Student: A proline at the head of a helix, just after a short loop, marks this site on a MerR family transcriptional regulator from Geobacteraceae.
The target reads: MRLSNEDHMQISDLAEKLGITTRTIRLYEKMELVDPPRRTDGRVRYYEKADVKRFKFVLKLKELGLSLEEMKGLADIYYREQQVPSKIMPRLIELLETHLKNIREKVSTLQSLEKDIAAYQQRIIDEYDLASAPASGAEQAGDAAAKTTAGKAKPAAAAKPPRKAPAKKTATKA
The starting antibody Fv reads: VH: EVQLVESGGGLVKPGGSLKLSCAASGFTIEGQLMSWVRQTPEKRLELVAHILFDDFFEYYPDTVKGRFTISRDNAKNTLYLQMSSLKSEDTAMYYCTRDNPLNGAMGYWGQGTTLTVSS VL: DIVMTQSHKFMSTSVGDRVSITCKASQDIGNDLAWYQQRPGQSPKLLIYSASTRHTGVPDRFTGSGSGTDFTFTISSVQAEDLAVYYCQQLNKNPLTFGGGTKLEIK

Co-folded model of the target and the binder:
């Protein structure tokens, strides 16, 4: 066991070095993302430079959005290492491809939701404007925004089916 | 085209220090798997260090661990090998390589730079 | 460390001959093996990776085979420019280690 200046540290020193709480360190130990801490003859928990490297690797995987199971699998290979990049990188690339696919699906879903919400919002605005417009023919001389509308009533049929406008073909003449 | 050009070799006394450089062109070195490999006067090839993602995948064989440091400057597109506490056994031609991270194979090699450690 | 043994330091052959160079790993490395060619005065050049896959641009006369501990590199019809030292390398565990090399001499 080496006894150099920073070869051994306690959990609070590790937490400060990593910029995380001791609670987070204990959580990662409990979740088996890292090995349990070693103890001195006095039964004090201690951590070494290799532990700092492993925790930094796990924190990086968390920043990439990997699941606990994905993080655990990669951390086990890294920790047991030899740390051969060609043993880790194919698995990391595969996991990141899966993540990108899931993210792209979520983006597509959110874009569809954004369009639906915008369309519903516009329908409410249009119906509200109609309800607030004067209910007589005298208002036809008004403005383009003023239309006959009953003021307070909201349509009971606030259905959300988007009216599918045809895909607009751009009629560009050069 | 991918090119790797090593420099900084020379004659050094035992216990001395030297920093090798590897200028890369035709690709961006940031995030790439790269190595230093040396060829001894007996023509043996030995891994000296490799790096991927800087802090996470730096590896050194026991023969150089604690004495050599691999690093890179992404702005200069240059890989480095800082060597200290040099021994006669470190005498070799030093190559920079770009490696395939999926299989580890060293697909691109520089021309090499020679280090001689002698009294 | 995994020791890579190339039992022949030198091999003599003639243009047009078939030659095979062997490499033995001290433990099972699967197919994590590469072959390199080093011509006189030049840097090593990758020929084969994953035991049997030719690197881009490598002629069909160069082939690799084997898995586990016993590997073979074959030149089906030797050319004059194949005068070189050939090295195997294991890529299974750090430190990544090379064989001692086999020098092919053309006569």
């Amino acid at each position: 066991m080496r006894l150099s200046n920073e070869d051994h540290m306690q959990i609070s020193d590790l937490a400060e070095k990593l910029g995380i709480t001791t609670r987070t360190i204990r959580l990662y130990e409990k979740m088996e993302l890292v090995d349990p801490p070693r103890r001195t003859d006095g039964r004090v928990r201690y951590y070494e430079k290799a532990d700092v490297k492993r925790f930094k690797f796990v924190l990086k995987l968390k920043e990439l959005g990997l699941s606990l199971e994905e993080m655990k699998g990669l951390a086990d290979i890294y920790y047991r290492e030899q740390q051969v990049p060609s043993k880790i990188m194919p698995r990391l690339i595969e996991l990141l491809e899966t993540h990108l696919k899931n993210i792209r699906e979520k983006v597509s879903t959110l874009q569809s939701l954004e369009k639906d919400i915008a369309a519903y919002q516009q329908r409410i605005i249009d119906e509200y404007d109609l309800a607030s417009a004067p209910a007589s023919g005298a208002e036809q001389a008004g403005d383009a925004a003023a239309k006959t509308t009953a003021g307070k009533a909201k349509p009971a049929a606030a259905a959300k089916p988007p009216r599918k406008a045809p895909a607009k073909k751009t009629a560009t003449k050069a | 085209e991918v090119q790797l050009v090593e420099s900084g070799g020379g004659l050094v006394k035992p216990g001395g220090s030297l920093k090798l450089s590897c200028a890369a062109s035709g690709f961006t070195i940031e995030g790439q798997l790269m190595s230093w490999v040396r060829q001894t006067p007996e023509k043996r090839l030995e891994l000296v260090a490799h790096i991927l993602f800087d802090d996470f995948f730096e590896y050194y064989p026991d023969t150089v661990k604690g004495r050599f440091t691999i690093s890179r400057d992404n702005a200069k597109n240059t890989l480095y090998l800082q060597m200290s506490s040099l021994k006669s056994e470190d005498t070799a031609m030093y190559y920079c390589t770009r490696d395939n991270p999926l299989n580890g194979a060293m697909g691109y090699w520089g021309q090499g730079t020679t280090l001689t450690v002698s009294s | 460390d995994i020791v890579m043994t190339q039992s022949h330091k030198f091999m003599s052959t003639s243009v047009g001959d078939r030659v095979s160079i062997t490499c033995k790993a001290s433990q099972d490395i699967g197919n994590d093996l590469a072959w390199y060619q080093q011509r006189p005065g030049q840097s090593p050049k990758l020929l084969i990776y994953s035991a049997s896959t030719r690197h881009t641009g490598v002629p069909d006369r160069f082939t690799g085979s084997g898995s586990g501990t016993d590997f073979t590199f074959t030149i089906s019809s030797v050319q004059a420019e194949d005068l070189a030292v050939y090295y195997c390398q294991q890529l299974n565990k750090n430190p990544l280690t090379f064989g001692g090399g086999t020098k092919l001499e053309i006569k």

Tutor: That proline is P85. H: and L: mark the antibody's heavy and light chains, each numbered sequentially; unprefixed residues are the target's. Every structure and binding effect here is computed, not measured. Each mutant is compared with the parent sequence, the best design so far.

Student: L:D32 forms a salt bridge with K87, while H:P101 and L:L91 graze the region around S86. True or false: H:P101→L + L:D32→Y + L:L91→Y would cost binding.

Tutor: True, predicted binding falls, and no reliable pose emerges. Losing the charge pair or crowding S86 with larger side chains could be responsible.

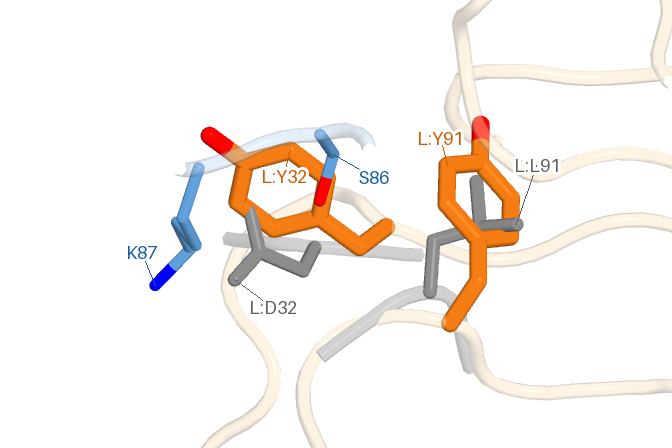
L:D32→Y + L:L91→Y beside S86 and K87, with old side chains gray, new ones orange and target residues blue. Throughout, dashed lines are the polar contacts of just the one model drawn; the text follows the consensus of the predictions, so the two can differ.

Student: H:L102 rests against M89 and P90, H:Y59 brushes Q82, and L:L91 brushes V84 and S86. Does H:Y59→F + H:L102→R + L:L91→Y strengthen, weaken or preserve binding?

Tutor: Weakens it, by this estimate, leaving the pose uncertain. Arginine may suit that nonpolar patch poorly, though both failed mutants also share L:L91→Y.

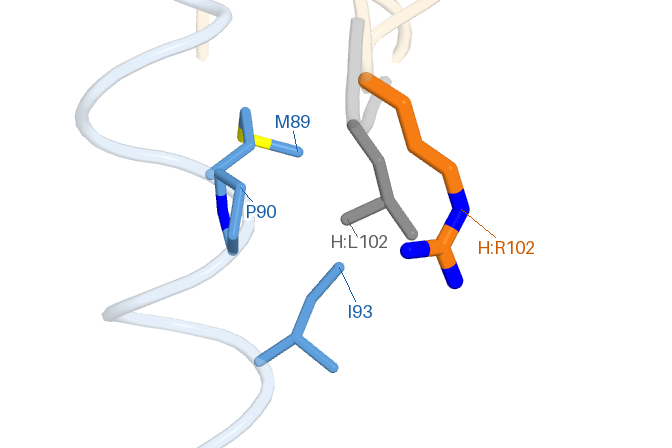
H:L102→R with M89, P90 and I93.

Student: H:L33 touches P85, H:L52 touches P85 and M89, and H:F53 touches M89. Is H:L33→P + H:L52→F + H:F53→I a good or bad idea?

Tutor: Neither; predicted binding holds about steady. H:F52 covers V84, P85 and I88, and H:I53 reaches F57, I88, M89 and L92. H:P33 loses contact and H:L102 leaves M89, so gains and losses may cancel. The parent sequence stays.

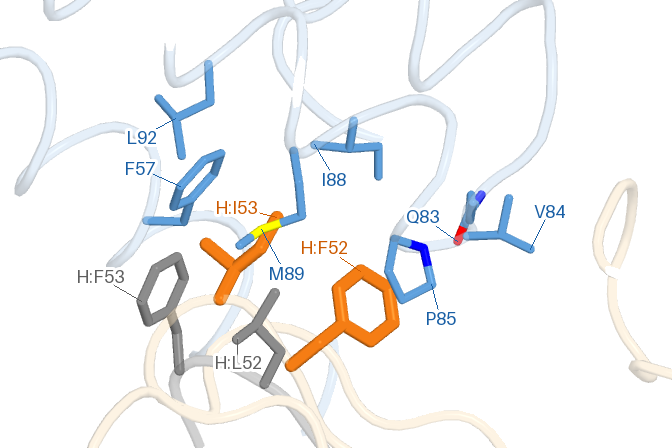
H:F53→I + H:L52→F near F57, P85, I88 and M89, with the old binder laid onto the new pose.

Student: H:L102 lies on M89 and P90; L:N94 touches V84 and hydrogen-bonds to the Q82 backbone. Characterise the effect of H:L102→F + L:N94→G.

Tutor: Neutral: computed binding is essentially unaltered, so neither change is kept. H:F102 meets M89 and I93, and L:G94 bonds to Q82 backbone to backbone. Both seem to offer workable substitutes for the old contacts.

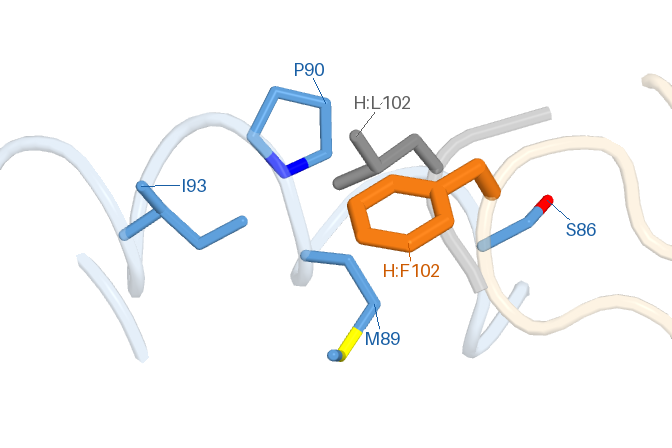
H:L102→F with M89, P90 and I93.

Student: True or false: H:Y59→K + H:L102→D, giving up a faint Q82 contact and the leucine on M89 and P90, would cost binding.

Tutor: True, the prediction is weaker, with no dependable pose. Burying a carboxylate against methionine and proline is probably costly, although the lysine may contribute.

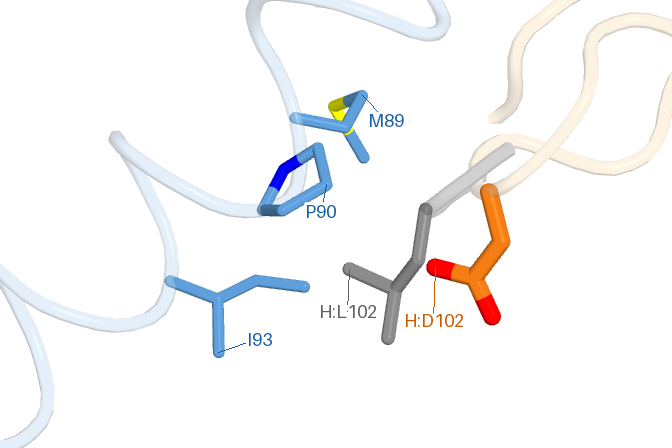
H:L102→D with M89, P90 and I93.

Student: H:F53 sits on M89, and H:F56 on K56, F57 and K60. What is your estimate for H:F53→N + H:F56→Y?

Tutor: Binding strengthens, by this estimate, and this becomes the parent sequence. H:N53 makes no lasting contact, but H:Y56 adds K53 and Y78 to the old partners, and its backbone hydrogen-bonds to Y78. H:D55 gains a salt bridge with K56, and H:F57 reaches P85. The loop apparently seats better, though neither change can take sole credit.

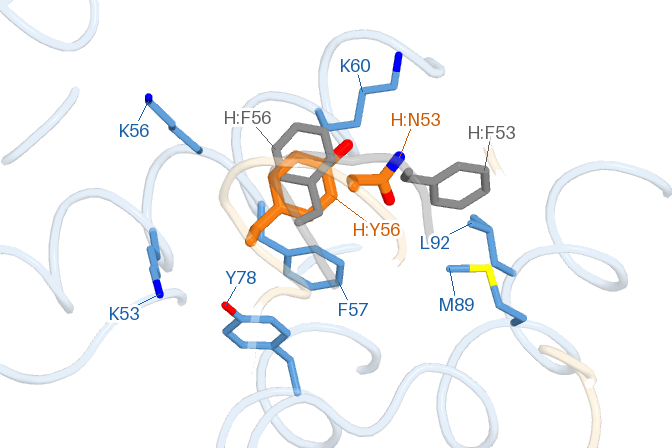
H:F56→Y + H:F53→N with K53, K56, F57, K60, Y78 and M89.

Student: H:D54 has no stable partner, L:L91 skims V84, S86 and K87, and L:N92 skims E81, V84 and K87. H:D54→E + L:L91→V + L:N92→K: good idea or bad?

Tutor: Good idea; predicted affinity rises, and all three changes enter the parent sequence. L:K92 packs against E81 and forms a salt bridge with it, plausibly outweighing repulsion from nearby K87. H:E54 just reaches K53, and L:V91 keeps the same faint contacts. L:D32 also settles against K87, and L:N94 adds a bond to the Q83 backbone.

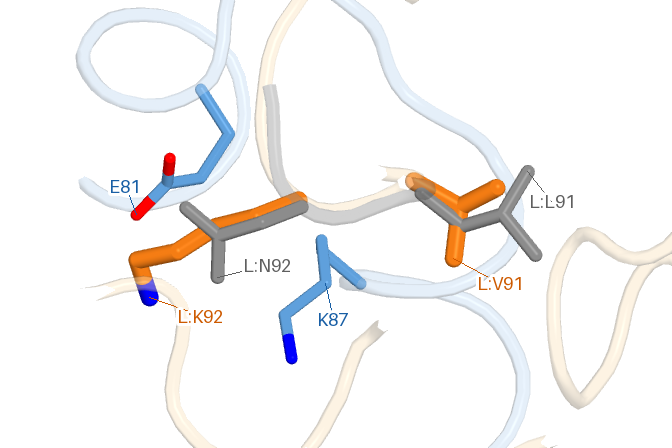
L:N92→K + L:L91→V with E81 and K87.

Student: L:D32 pairs with K87, L:K93 lies along E81 and Q82, and L:N94 touches V84 and bonds to the backbone from E81 to Q83. How would you characterise L:D32→F + L:K93→R + L:N94→Y?

Tutor: Very unfavourable: predicted binding suffers badly, and no trustworthy pose remains. Removing a salt bridge and asparagine's compact hydrogen-bonding amide together may leave the light chain without a grip.

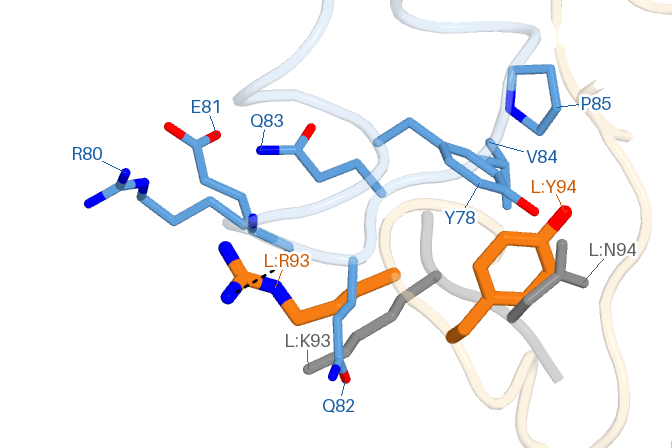
L:N94→Y + L:K93→R beside E81, Q82, Q83 and V84.

Student: H:P101 bonds to S86 backbone to backbone, L:K92 pairs with E81, and L:N94 holds the target's loop. True or false: H:P101→Y + L:K92→R + L:N94→W would cost binding.

Tutor: True, and the predicted loss is large. H:Y101 touches M89 but lacks the S86 bond. L:R92 loses E81 while staying near the like-charged K87. L:W94 packs against the loop, yet of the hydrogen bonds keeps only one to Q82. Added bulk seems a poor substitute for these polar contacts.

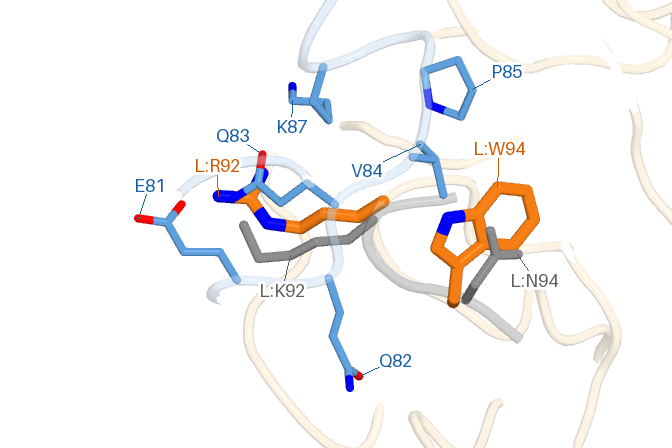
L:N94→W + L:K92→R with E81, Q82, V84, P85 and K87.

Student: H:H50 grazes Q83 and P85, H:Y56 contacts K56, F57, K60 and Y78, and L:K93 contacts E81 and Q82. Would H:H50→I + H:Y56→W + L:K93→Q strengthen, weaken or preserve binding?

Tutor: Weaken it greatly, by this estimate. H:W56 keeps K56, F57 and the backbone bond, but stops packing against K60 and Y78. H:I50 loses contact, L:Q93 merely brushes V84, and the H:D55 salt bridge disappears. The larger ring may unseat the loop, though the light chain loses contacts too.

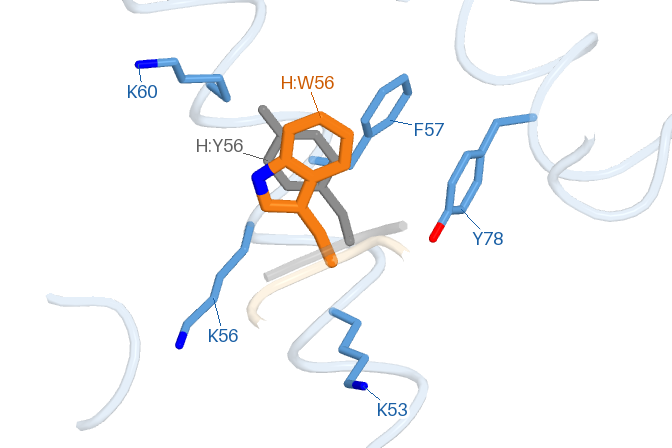
H:Y56→W with K56, F57, K60 and Y78.

Student: H:L52 rests on P85, while L:D32 and L:K92 form salt bridges with K87 and E81. Is H:L52→M + L:D32→W + L:K92→H a good idea?

Tutor: Neither good nor bad; modelled binding holds about steady, and the parent sequence stands. H:M52 spans P85 and M89, L:W32 lies against S86 and K87, and L:H92 hydrogen-bonds to E81 and K87. These contacts apparently make up for both salt bridges and for the H:P101 bond to S86, which also goes.

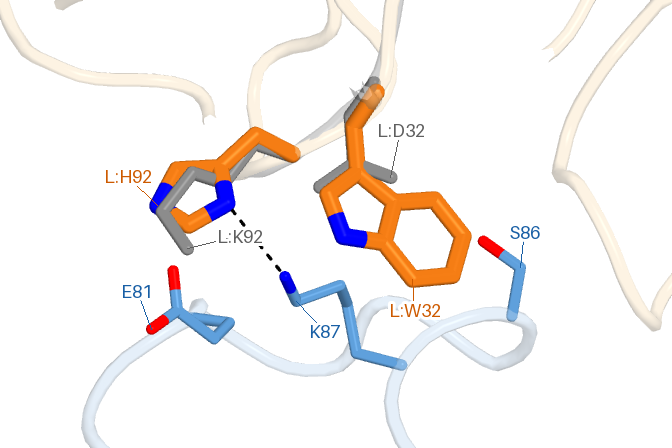
L:K92→H + L:D32→W with E81, S86 and K87.

Student: H:L102 covers M89 and P90, and L:N94 bonds along E81 to Q83. Characterise H:L102→Y + L:N94→L.

Tutor: Strongly unfavourable in the prediction. H:Y102 retains only P90. L:L94 touches Y78 and V84 but keeps just the backbone bond to Q82, and H:Y56 comes off Y78. Since glycine at L:94 is tolerated in an earlier parent sequence, the missing amide may not be the whole explanation; a shifted pose could matter too.

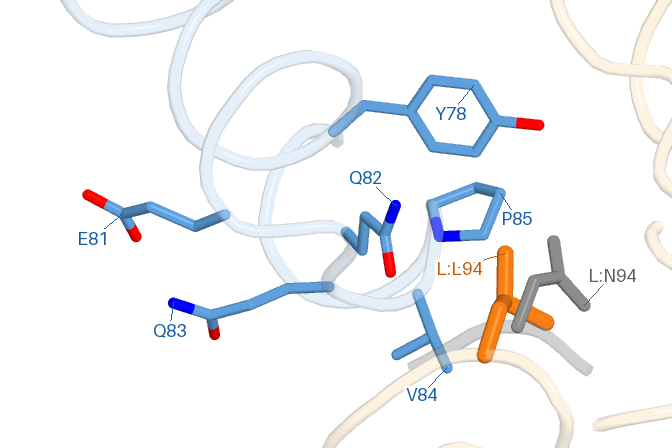
L:N94→L with Y78, E81, Q82, Q83 and V84.

Student: H:Y56 lies across K56, F57, K60 and Y78, and H:F57 nestles among the target's F57, Y78, Q83, P85, I88 and M89. True or false: H:Y56→R + H:F57→Y would cost binding.

Tutor: True; predicted binding collapses, with no credible pose. Arginine brings positive charge toward lysines, and the added hydroxyl may fit poorly in a largely nonpolar pocket.

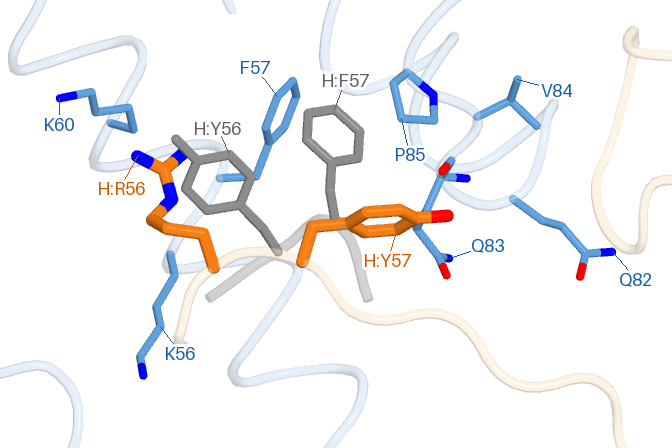
H:F57→Y + H:Y56→R near K56, F57, K60 and P85, with the mutant laid onto the earlier design's pose.

Student: What do you estimate for H:Y56→Q + H:F57→Y, replacing the same two rings around F57 and Y78?

Tutor: Much weaker binding, by this estimate, again without a settled pose. Glutamine is neutral, so repulsion alone cannot explain both mutants. Losing the ring at H:56, adding the hydroxyl at H:57, or both could be responsible.

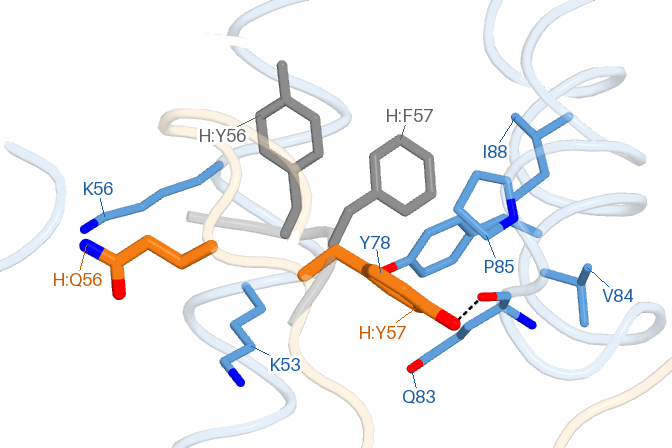
H:F57→Y + H:Y56→Q with K56, Y78, P85 and I88.

Student: H:E54 brushes K53, H:Y56 packs against Y78 and the lysine-rich helix, and H:P101 bonds to S86. H:E54→Y + H:Y56→F + H:P101→Q: good idea or bad?

Tutor: Bad idea; predicted binding drops sharply. H:F56 keeps the helix contacts and its backbone bond to Y78, but no longer packs against that residue. H:Y54 only grazes K60, H:Q101 loses contact, and H:L102 leaves P90. Proline may help shape its loop, though the three changes cannot be separated.

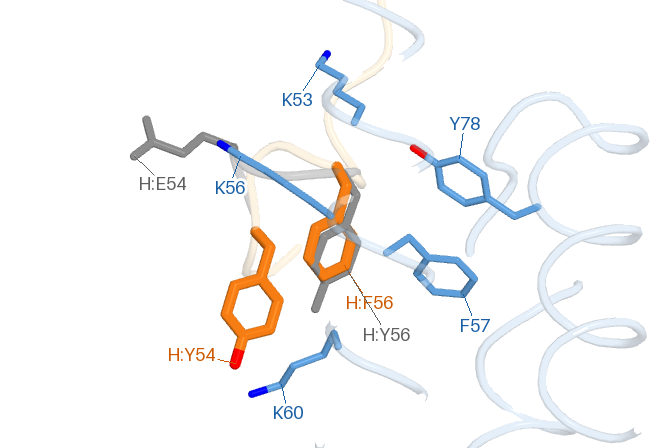
H:Y56→F + H:E54→Y with K53, K56, F57, K60 and Y78.

Student: H:P101 bonds to S86, and H:L102 sits on M89 and P90. How would you characterise H:P101→N + H:L102→R?

Tutor: Very unfavourable: computed binding suffers heavily. Neither new residue holds the target, and the H:D55 salt bridge and H:Y56 backbone bond vanish despite a few new contacts elsewhere. Both changes are in CDR-H3, suggesting that this loop helps position the whole heavy chain.

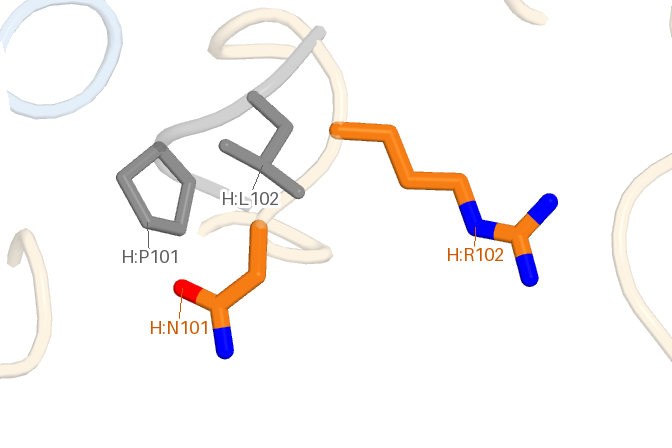
H:L102→R + H:P101→N, with the old binder laid onto the new pose and no target residue near enough to draw.

Student: H:F57 fills the pocket around Y78, P85 and I88, H:P101 bonds to S86, and L:K92 pairs with E81. True or false: H:F57→Q + H:P101→V + L:K92→R would cost binding.

Tutor: True, predicted binding is lower. H:Q57 touches only A50, and H:V101 trades the S86 bond for contact with M89. L:R92 keeps the E81 salt bridge, so the vacated pocket is a likelier cause.

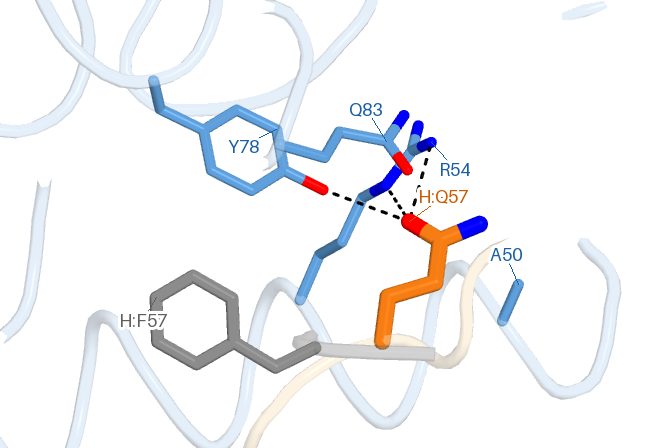
H:F57→Q with A50, R54, Y78 and Q83, the old binder laid onto the new pose.

Student: Which design comes out best overall?

Tutor: The one carrying H:F53→N + H:D54→E + H:F56→Y + L:L91→V + L:N92→K. It is predicted to bind far better than the start, with moderate confidence in its interface.
Its sequence is: VH: EVQLVESGGGLVKPGGSLKLSCAASGFTIEGQLMSWVRQTPEKRLELVAHILNEDYFEYYPDTVKGRFTISRDNAKNTLYLQMSSLKSEDTAMYYCTRDNPLNGAMGYWGQGTTLTVSS VL: DIVMTQSHKFMSTSVGDRVSITCKASQDIGNDLAWYQQRPGQSPKLLIYSASTRHTGVPDRFTGSGSGTDFTFTISSVQAEDLAVYYCQQVKKNPLTFGGGTKLEIK

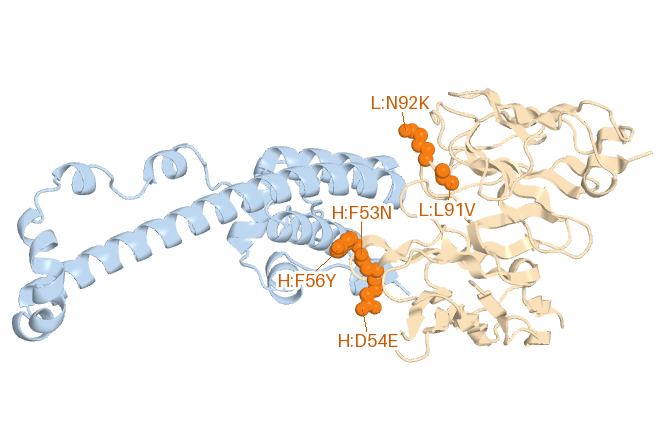
The whole final complex, target pale blue and binder pale orange, with side chains that differ from the start as orange spheres.

Student: So what does this target want from a binder?

Tutor: The predictions favor two aromatic anchors: tyrosine at H:56 against K56, F57, K60 and Y78, and phenylalanine at H:57 in the pocket beside P85 and I88. They favor nonpolar side chains at H:33 and H:52 over P85, proline at H:101 by S86, and leucine, or perhaps phenylalanine, at H:102 on M89.

Around that core they favor complementary polar groups: H:D55 for K56, L:D32 for K87, L:K92 for E81, L:K93 along E81 and Q82, and a small asparagine at L:94 for the loop backbone. The light chain's salt bridges appear replaceable when other contacts compensate.

They argue against charge at H:102, bulky residues at L:94, tyrosine at L:91, and replacing H:Y56, H:F57 or H:P101. Every mutant combines changes, so each of these preferences remains an inference.